# Nanobody mutations against a rhodanese domain-containing protein

The target was a rhodanese domain-containing protein from Alphaproteobacteria.

Target sequence: MSMTFSIGPAKLWRKIGTAPAPVIVDVRRPEDIEASNGLLPGSAARDPRDAETWTFERSTGPIVIVCEQGHERSQMAAAHLRARGLDACVLEGGYEAWRAATLPMIDRATALRIAPTSPSLWVTRRRPKIDRVACPWLIKRFIDPQARFLFVDPPNVPAVARESGAIPFDIEGVELSHEGERCSFDTMLKLFGLKNEPSLARLALIVRGADTARPDLAAEAVGLHAVSLGLSALSGDDDHGLLRHGFVVYDALFAWLRYAADERHNWPAKAA

Starting nanobody (both chains numbered sequentially): EVQLVESGGGLVQAGGSLRLSCVASGIKIDGDLLAWYRQPPGNERDWVATIFLDKLIYADSVKGRFTVSRDNAKNTLYLQMNSLEPEDTATYYCWDSDENIWGQGTLVTVSS

Predicted complex (target, then binder):
Amino acid sequence: MSMTFSIGPAKLWRKIGTAPAPVIVDVRRPEDIEASNGLLPGSAARDPRDAETWTFERSTGPIVIVCEQGHERSQMAAAHLRARGLDACVLEGGYEAWRAATLPMIDRATALRIAPTSPSLWVTRRRPKIDRVACPWLIKRFIDPQARFLFVDPPNVPAVARESGAIPFDIEGVELSHEGERCSFDTMLKLFGLKNEPSLARLALIVRGADTARPDLAAEAVGLHAVSLGLSALSGDDDHGLLRHGFVVYDALFAWLRYAADERHNWPAKAA
Amino acid sequence: EVQLVESGGGLVQAGGSLRLSCVASGIKIDGDLLAWYRQPPGNERDWVATIFLDKLIYADSVKGRFTVSRDNAKNTLYLQMNSLEPEDTATYYCWDSDENIWGQGTLVTVSS
Repeated sequence: MSMTFSIGPAKLWRKIGTAPAPVIVDVRRPEDIEASNGLLPGSAARDPRDAETWTFERSTGPIVIVCEQGHERSQMAAAHLRARGLDACVLEGGYEAWRAATLPMIDRATALRIAPTSPSLWVTRRRPKIDRVACPWLIKRFIDPQARFLFVDPPNVPAVARESGAIPFDIEGVELSHEGERCSFDTMLKLFGLKNEPSLARLALIVRGADTARPDLAAEAVGLHAVSLGLSALSGDDDHGLLRHGFVVYDALFAWLRYAADERHNWPAKAA
Repeated sequence: EVQLVESGGGLVQAGGSLRLSCVASGIKIDGDLLAWYRQPPGNERDWVATIFLDKLIYADSVKGRFTVSRDNAKNTLYLQMNSLEPEDTATYYCWDSDENIWGQGTLVTVSS
């Protein structure tokens, strides 16, 4: 393991959407964040004046501190964390370098409207399958790594959402749901500003194919469908265990799309 | 060793009360999403109540009768059950979402 004091934007992007995920802390001033309307996927804002007291989830991976340009503000916060024995570095060139590299960003205005606080709490109907596993994966990997999920009987979903502020998804009548021929995963990608990222766009076709019985959309949809039903059958009433195992499937699919999609094992190429 | 251990179950008459405890060891539960579930005889496990940060969330069937709480200093999750009915008869389990661990359960039997 090598210690580095900075990480470039492209290298950080390759770590987003993986397990173990990087911890990304945005220490830009609130007014600068608001003005830019862009968030690094999976990032959370914190006040760097409190760096000595920040807490992190157990088994914290590398911590990446983001400021506007990668200068004093982020370097001081990272230094405080390193003094506490944490593995911390800065994003080289800060938010400005990320934007200049045209890397994916979360639409901040939409994120605040849908999920204004972190940790966010989300709710859907029990016995998650395909869409109701893919959506939590997207949320945890790209939107709010501290998100928590409730799986309740369908009649309870509206009341839980209303009474607790939990964000409902993939049920009839809510914003984060199926829209025409598209599934809830498609809707989330669109609303959070991620639909044009090439690997997520390809994953969306696979998820939609599996979730909406359209195997014509992607060859992998049949496989995802079968694996998803198998996980559901193995998990019984353990919806959260199902989610944990399902995340391995989505991590692997995304890694394949990102790094290995052209890899062949002597199968003939198909004509288009 | 990470464990959740429930206690406080027993036999009670309809209309009575019980308080269940779930003691965690090997982890700190502060900040975790914690829940109570129950499994009636011969049935699937049903969600009962959740505590997460300042949010206390209840299934409709127990709302107004059950109260979930926690004591971070004692590393313990509680379920206060009042106005018990025979349909509340079940094995009650505590669950820590962040660790995805379950306790072994404590049996509650409510007689008419």

All structures and binding outcomes here were predicted by computation, and none was measured.

## Trial 1: Phe52 to Ile

The binder's Phe52, in CDR2, packed against the target's Pro119, Leu121 and Arg148. Changing it to Ile yielded a far looser predicted binder, with no reliable pose. Ile is hydrophobic too, but probably could not cover this patch as a flat ring did. The starting design remained the template.

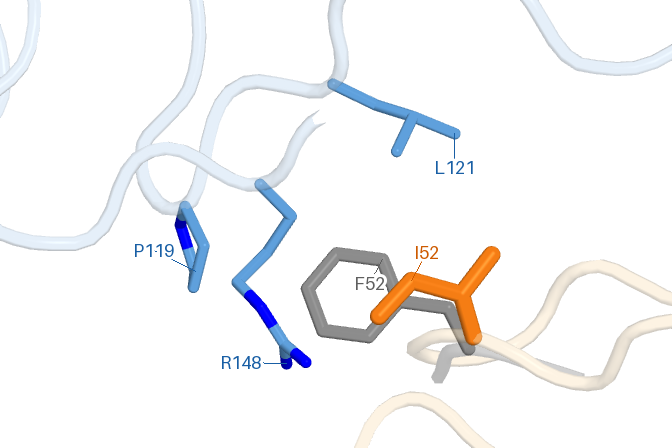
Phe52 to Ile beside Pro119, Leu121 and Arg148, with the old side chain gray, the new one orange and target residues blue. Here and below, any dashes link polar atoms that lie close in one sampled model; only those that persist from model to model count as bonds in the text.

## Trial 2: Lys55 to Tyr

Lys55, also in CDR2, lay against the target's Ser164 and hydrogen-bonded to its backbone. By the model's reckoning, the Tyr variant was a much weaker binder than the template. It could not be placed with confidence, perhaps because a rigid ring could not reach the backbone as the flexible Lys had. Lys stayed.

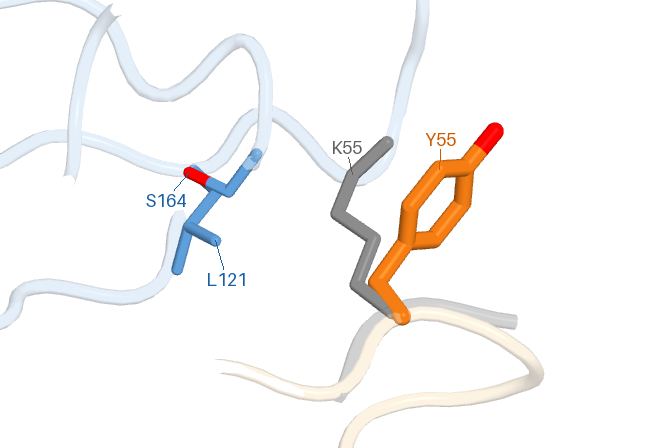
Lys55 to Tyr, overlaid on the template's pose, near the target's Leu121 and Ser164.

## Trial 3: Ile57 to Gln

Ile57 in CDR2 rested on Val160 and Ser164 of a target helix. Swapping in Gln sharply lowered predicted affinity. No dependable pose emerged, and a polar amide was probably a poor partner for the greasy Val160. The mutation was dropped.

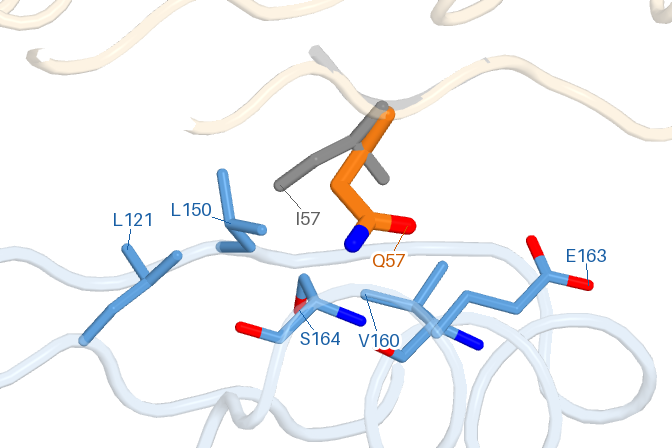
Ile57 to Gln, overlaid on the template's pose, near the target's Leu150, Val160 and Ser164.

## Trial 4: Leu33 to Asp

Leu33 in CDR1 packed on Arg148 and Leu150 of a target strand. Set against the template, the Asp variant showed far inferior predicted binding. Its position on the target was uncertain. Despite the nearby arginine, trading hydrocarbon for charge beside Leu150 was probably costly, and Leu was kept.

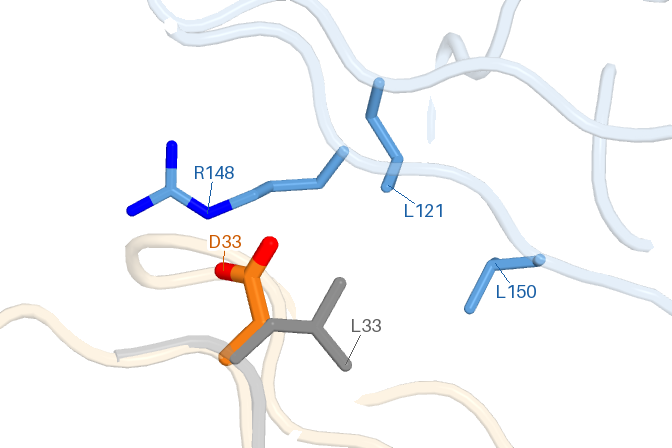
Leu33 to Asp, overlaid on the template's pose, near the target's Leu121, Arg148 and Leu150.

## Trial 5: Asp54 to Thr

Asp54 in CDR2 had no consistent contact with the target. The Thr variant performed worse than the template in the predictions and lacked a trustworthy pose. The contacts did not explain this, though Asp may have helped shape the loop. The template was unchanged.

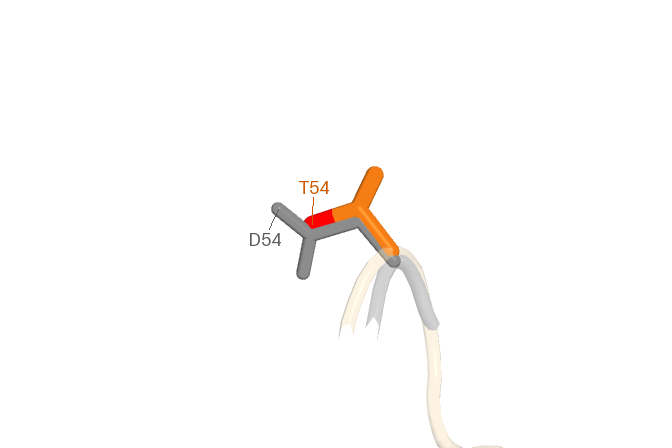
Asp54 to Thr, with no target residue close enough to be drawn.

## Trial 6: Thr50 to Asp

Thr50 in CDR2 sat against the target's Leu150. Mutating it to Asp was predicted to weaken binding greatly. The complex was no longer confidently modelled, likely because a carboxylate would have to shed water to lie against leucine. Thr stayed.

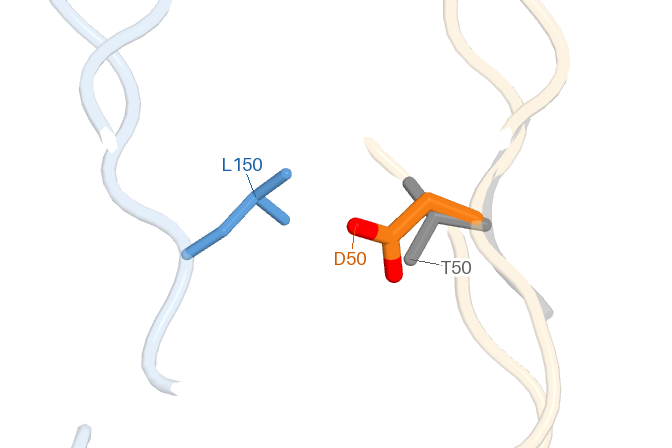
Thr50 to Asp, overlaid on the template's pose, beside the target's Leu150.

## Trial 7: Phe52 to Met

Met replaced the ring that lay on the target's Pro119, Leu121 and Arg148. This gave a much looser predicted binder, without a convincing pose. Since a flexible hydrophobic chain fared poorly just as a branched one had, greasiness alone seemed insufficient. Phe was retained.

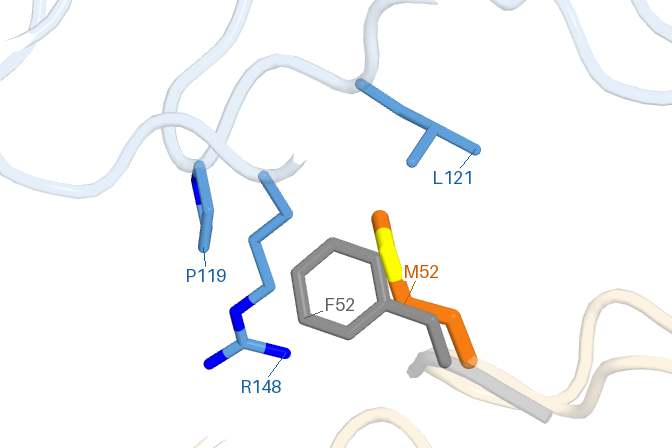
Phe52 to Met beside the target's Pro119, Leu121 and Arg148.

## Trial 8: Ile57 to Val

This mutation removed one carbon from the side chain touching the target's Val160 and Ser164. As modelled, the variant was about as good a binder as the template. Val57 kept the Val160 contact but lost Ser164, suggesting that the hydrophobic contact mattered more. Ile was carried forward.

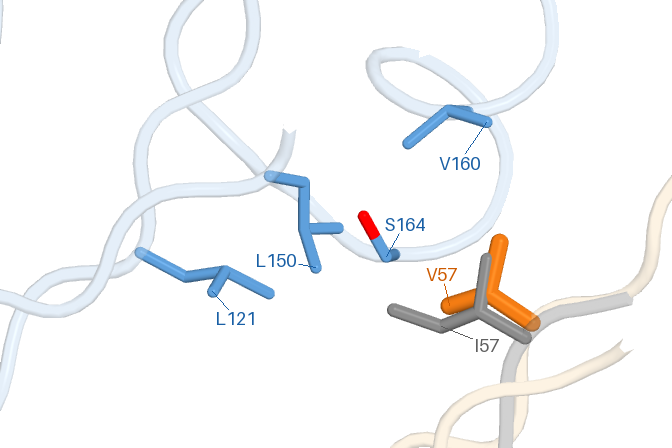
Ile57 to Val near the target's Leu150, Val160 and Ser164.

## Trial 9: Ala59 to Asn

Ala59, at the end of CDR2, made no lasting contact with the target. Putting Asn there raised predicted affinity. The new side chain only grazed the target's Asn156. An amide may have suited that polar neighbor, but so light a touch did not fully explain the gain. This variant became the template.

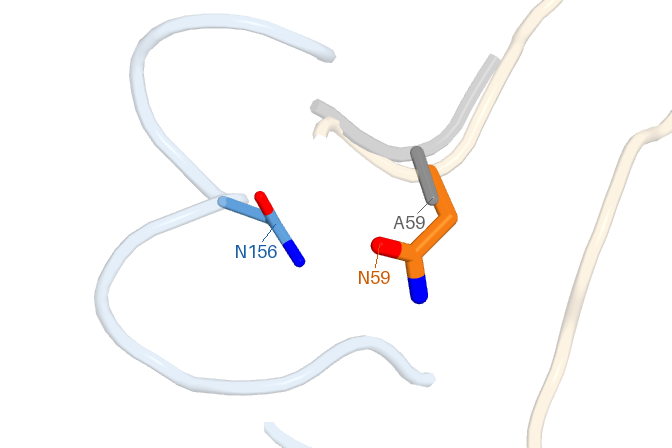
Ala59 to Asn beside the target's Asn156.

## Trial 10: Phe52 to Ser

Here a small hydroxyl side chain replaced the ring covering the target's Pro119, Leu121 and Arg148. Compared with the new template, computed binding was far inferior. No firm pose was found, presumably because Ser left the patch uncovered. The mutation was discarded.

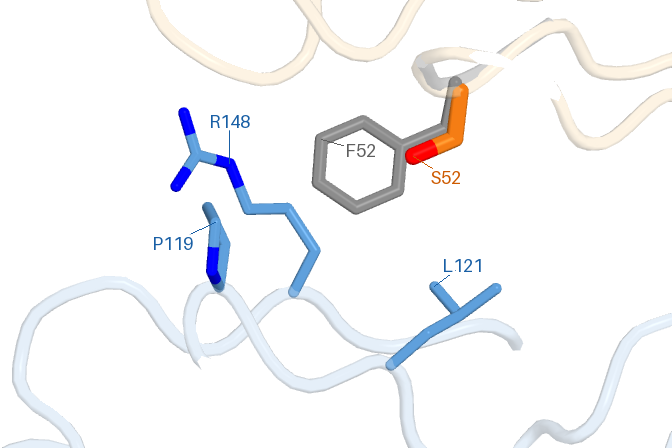
Phe52 to Ser, overlaid on the template's pose, near the target's Pro119, Leu121 and Arg148.

## Trial 11: Phe52 to Asp

Asp brought a negative charge to where Phe52 met the target's Arg148, Pro119 and Leu121. The variant was predicted to perform far worse than the template, and its docking was unreliable. Any attraction to Arg148 apparently could not repay the lost ring. Phe stayed.

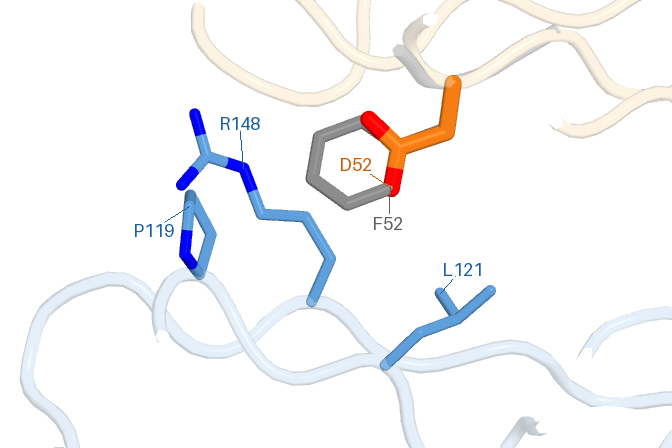
Phe52 to Asp, overlaid on the template's pose, near the target's Pro119, Leu121 and Arg148.

## Trial 12: Phe52 to Trp

Trp put a larger ring system where Phe52 touched the target's Pro119, Leu121 and Arg148. In the computational screen, this strengthened binding. Trp52 kept all those contacts, and the binder's Asp60 gained a backbone hydrogen bond to the target's Asn156. Aromatic faces pack well on proline and arginine, so a broader one plausibly fitted better. Trp52 joined Asn59 in the template.

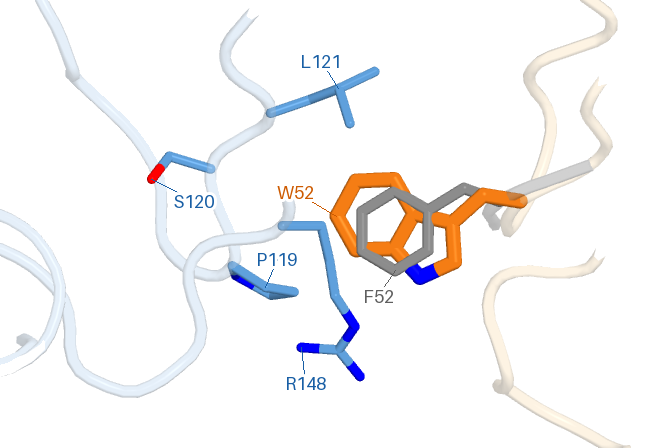
Phe52 to Trp beside the target's Pro119, Ser120, Leu121 and Arg148.

## Trial 13: Leu33 to Glu

In this template, Leu33 packed against the target's Arg148. Changing it to Glu yielded a far looser predicted binder, with no credible pose. Glu reaches farther than Asp, but the site seemed to need nonpolar packing more than a charge partner. Leu was kept.

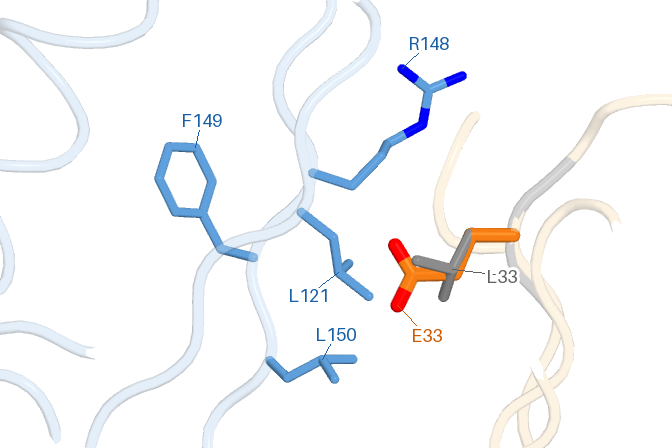
Leu33 to Glu, overlaid on the template's pose, near the target's Leu121, Arg148 and Leu150.

## Trial 14: Trp95 to Leu

Trp95, at the base of CDR3, leaned on His240 in a target helix. By the model's reckoning, the Leu variant was a much stronger binder than the template.

Leu95 still touched His240, and the binder's Ser97 now did too. Its Asp98 gained a backbone hydrogen bond to the target's Arg244, and its Asn100 bonded to the backbone of Gly241. Asp98 also lost an unfavorable approach to the target's like-charged Glu57, while the binder's Lys55 stopped packing on Ser164. The smaller side chain probably let CDR3 settle closer to the helix. Leu95 entered the template.

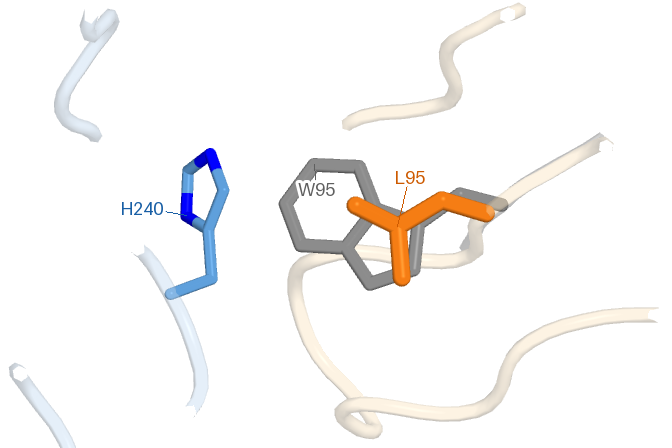
Trp95 to Leu beside the target's His240.

## Trial 15: Ile57 to Arg

Ile57 now contacted the target's Leu150 as well as Val160 and Ser164. Replacing it with Arg cut predicted affinity drastically and left the pose unresolved. A long, charged side chain probably did not fit a spot that accommodated compact Ile or Val. Ile stayed.

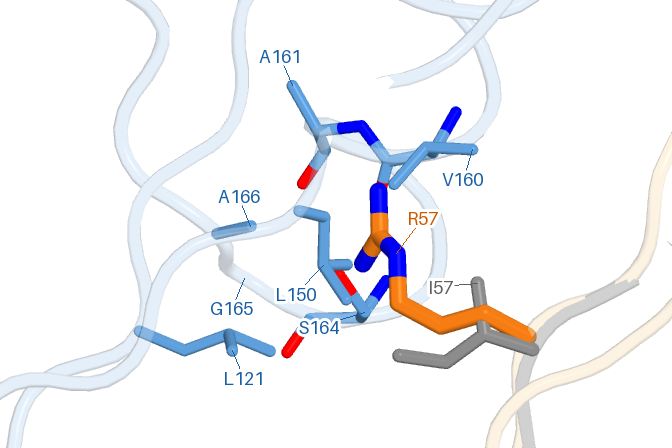
Ile57 to Arg, overlaid on the template's pose, near the target's Leu150, Val160 and Ser164.

## Trial 16: Leu33 to Val

Leu33 lay against both Arg148 and Leu150 of the target in this template. The Val variant's predicted binding was inferior. Val33 reached only Arg148, and the binder's Thr50 also lost Leu150. The binder's Lys28 and Asp32 lost their backbone hydrogen bond and salt bridge, respectively, to the target's Arg58. Val was likely too short, which may have shifted CDR1. Leu was retained.

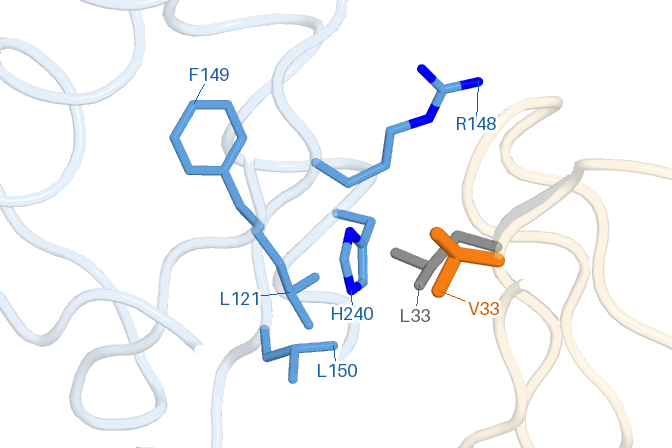
Leu33 to Val near the target's Leu121, Arg148 and Leu150.

## What this target wants from a binder

The best design combined Ala59 to Asn, Phe52 to Trp and Trp95 to Leu. It had a confidently modelled interface and was predicted to bind far better than the start.

Final sequence: EVQLVESGGGLVQAGGSLRLSCVASGIKIDGDLLAWYRQPPGNERDWVATIWLDKLIYNDSVKGRFTVSRDNAKNTLYLQMNSLEPEDTATYYCLDSDENIWGQGTLVTVSS

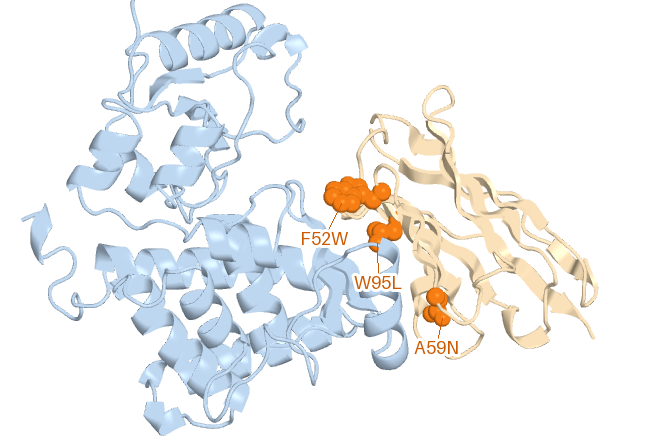
The final complex, with the target pale blue, the binder pale orange and the mutated side chains as orange spheres.

The predictions favored a largely nonpolar core. Binder position 52 needed an aromatic ring over the target's Pro119, Leu121 and Arg148, preferably Trp. Position 33 did best with Leu's reach to Leu150, and position 57 with Ile or Val against Val160. At 95, Leu was preferred over the bulkier Trp beside His240. The models also favored Thr50, Asp54, Lys55 and Asn59 over the single alternative tried for each.

Salt bridges surrounded that core, from the binder's Asp32 and Glu99 to Arg58, Glu44 to Arg126 and Arg127, Asp46 to Arg126, Arg45 to Asp237, Lys63 to Glu163, and Asp98 to Arg148. These binder residues were never mutated, so their individual value remained untested, as did that of Trp47 packing on the target's Val152 and Val160.

The predictions argued against nonaromatic residues at 52, shortening Leu33, acids at 33 or 50, and long polar or charged side chains at 57. Even beside the target's Arg148, they favored keeping the packing over adding an opposite charge.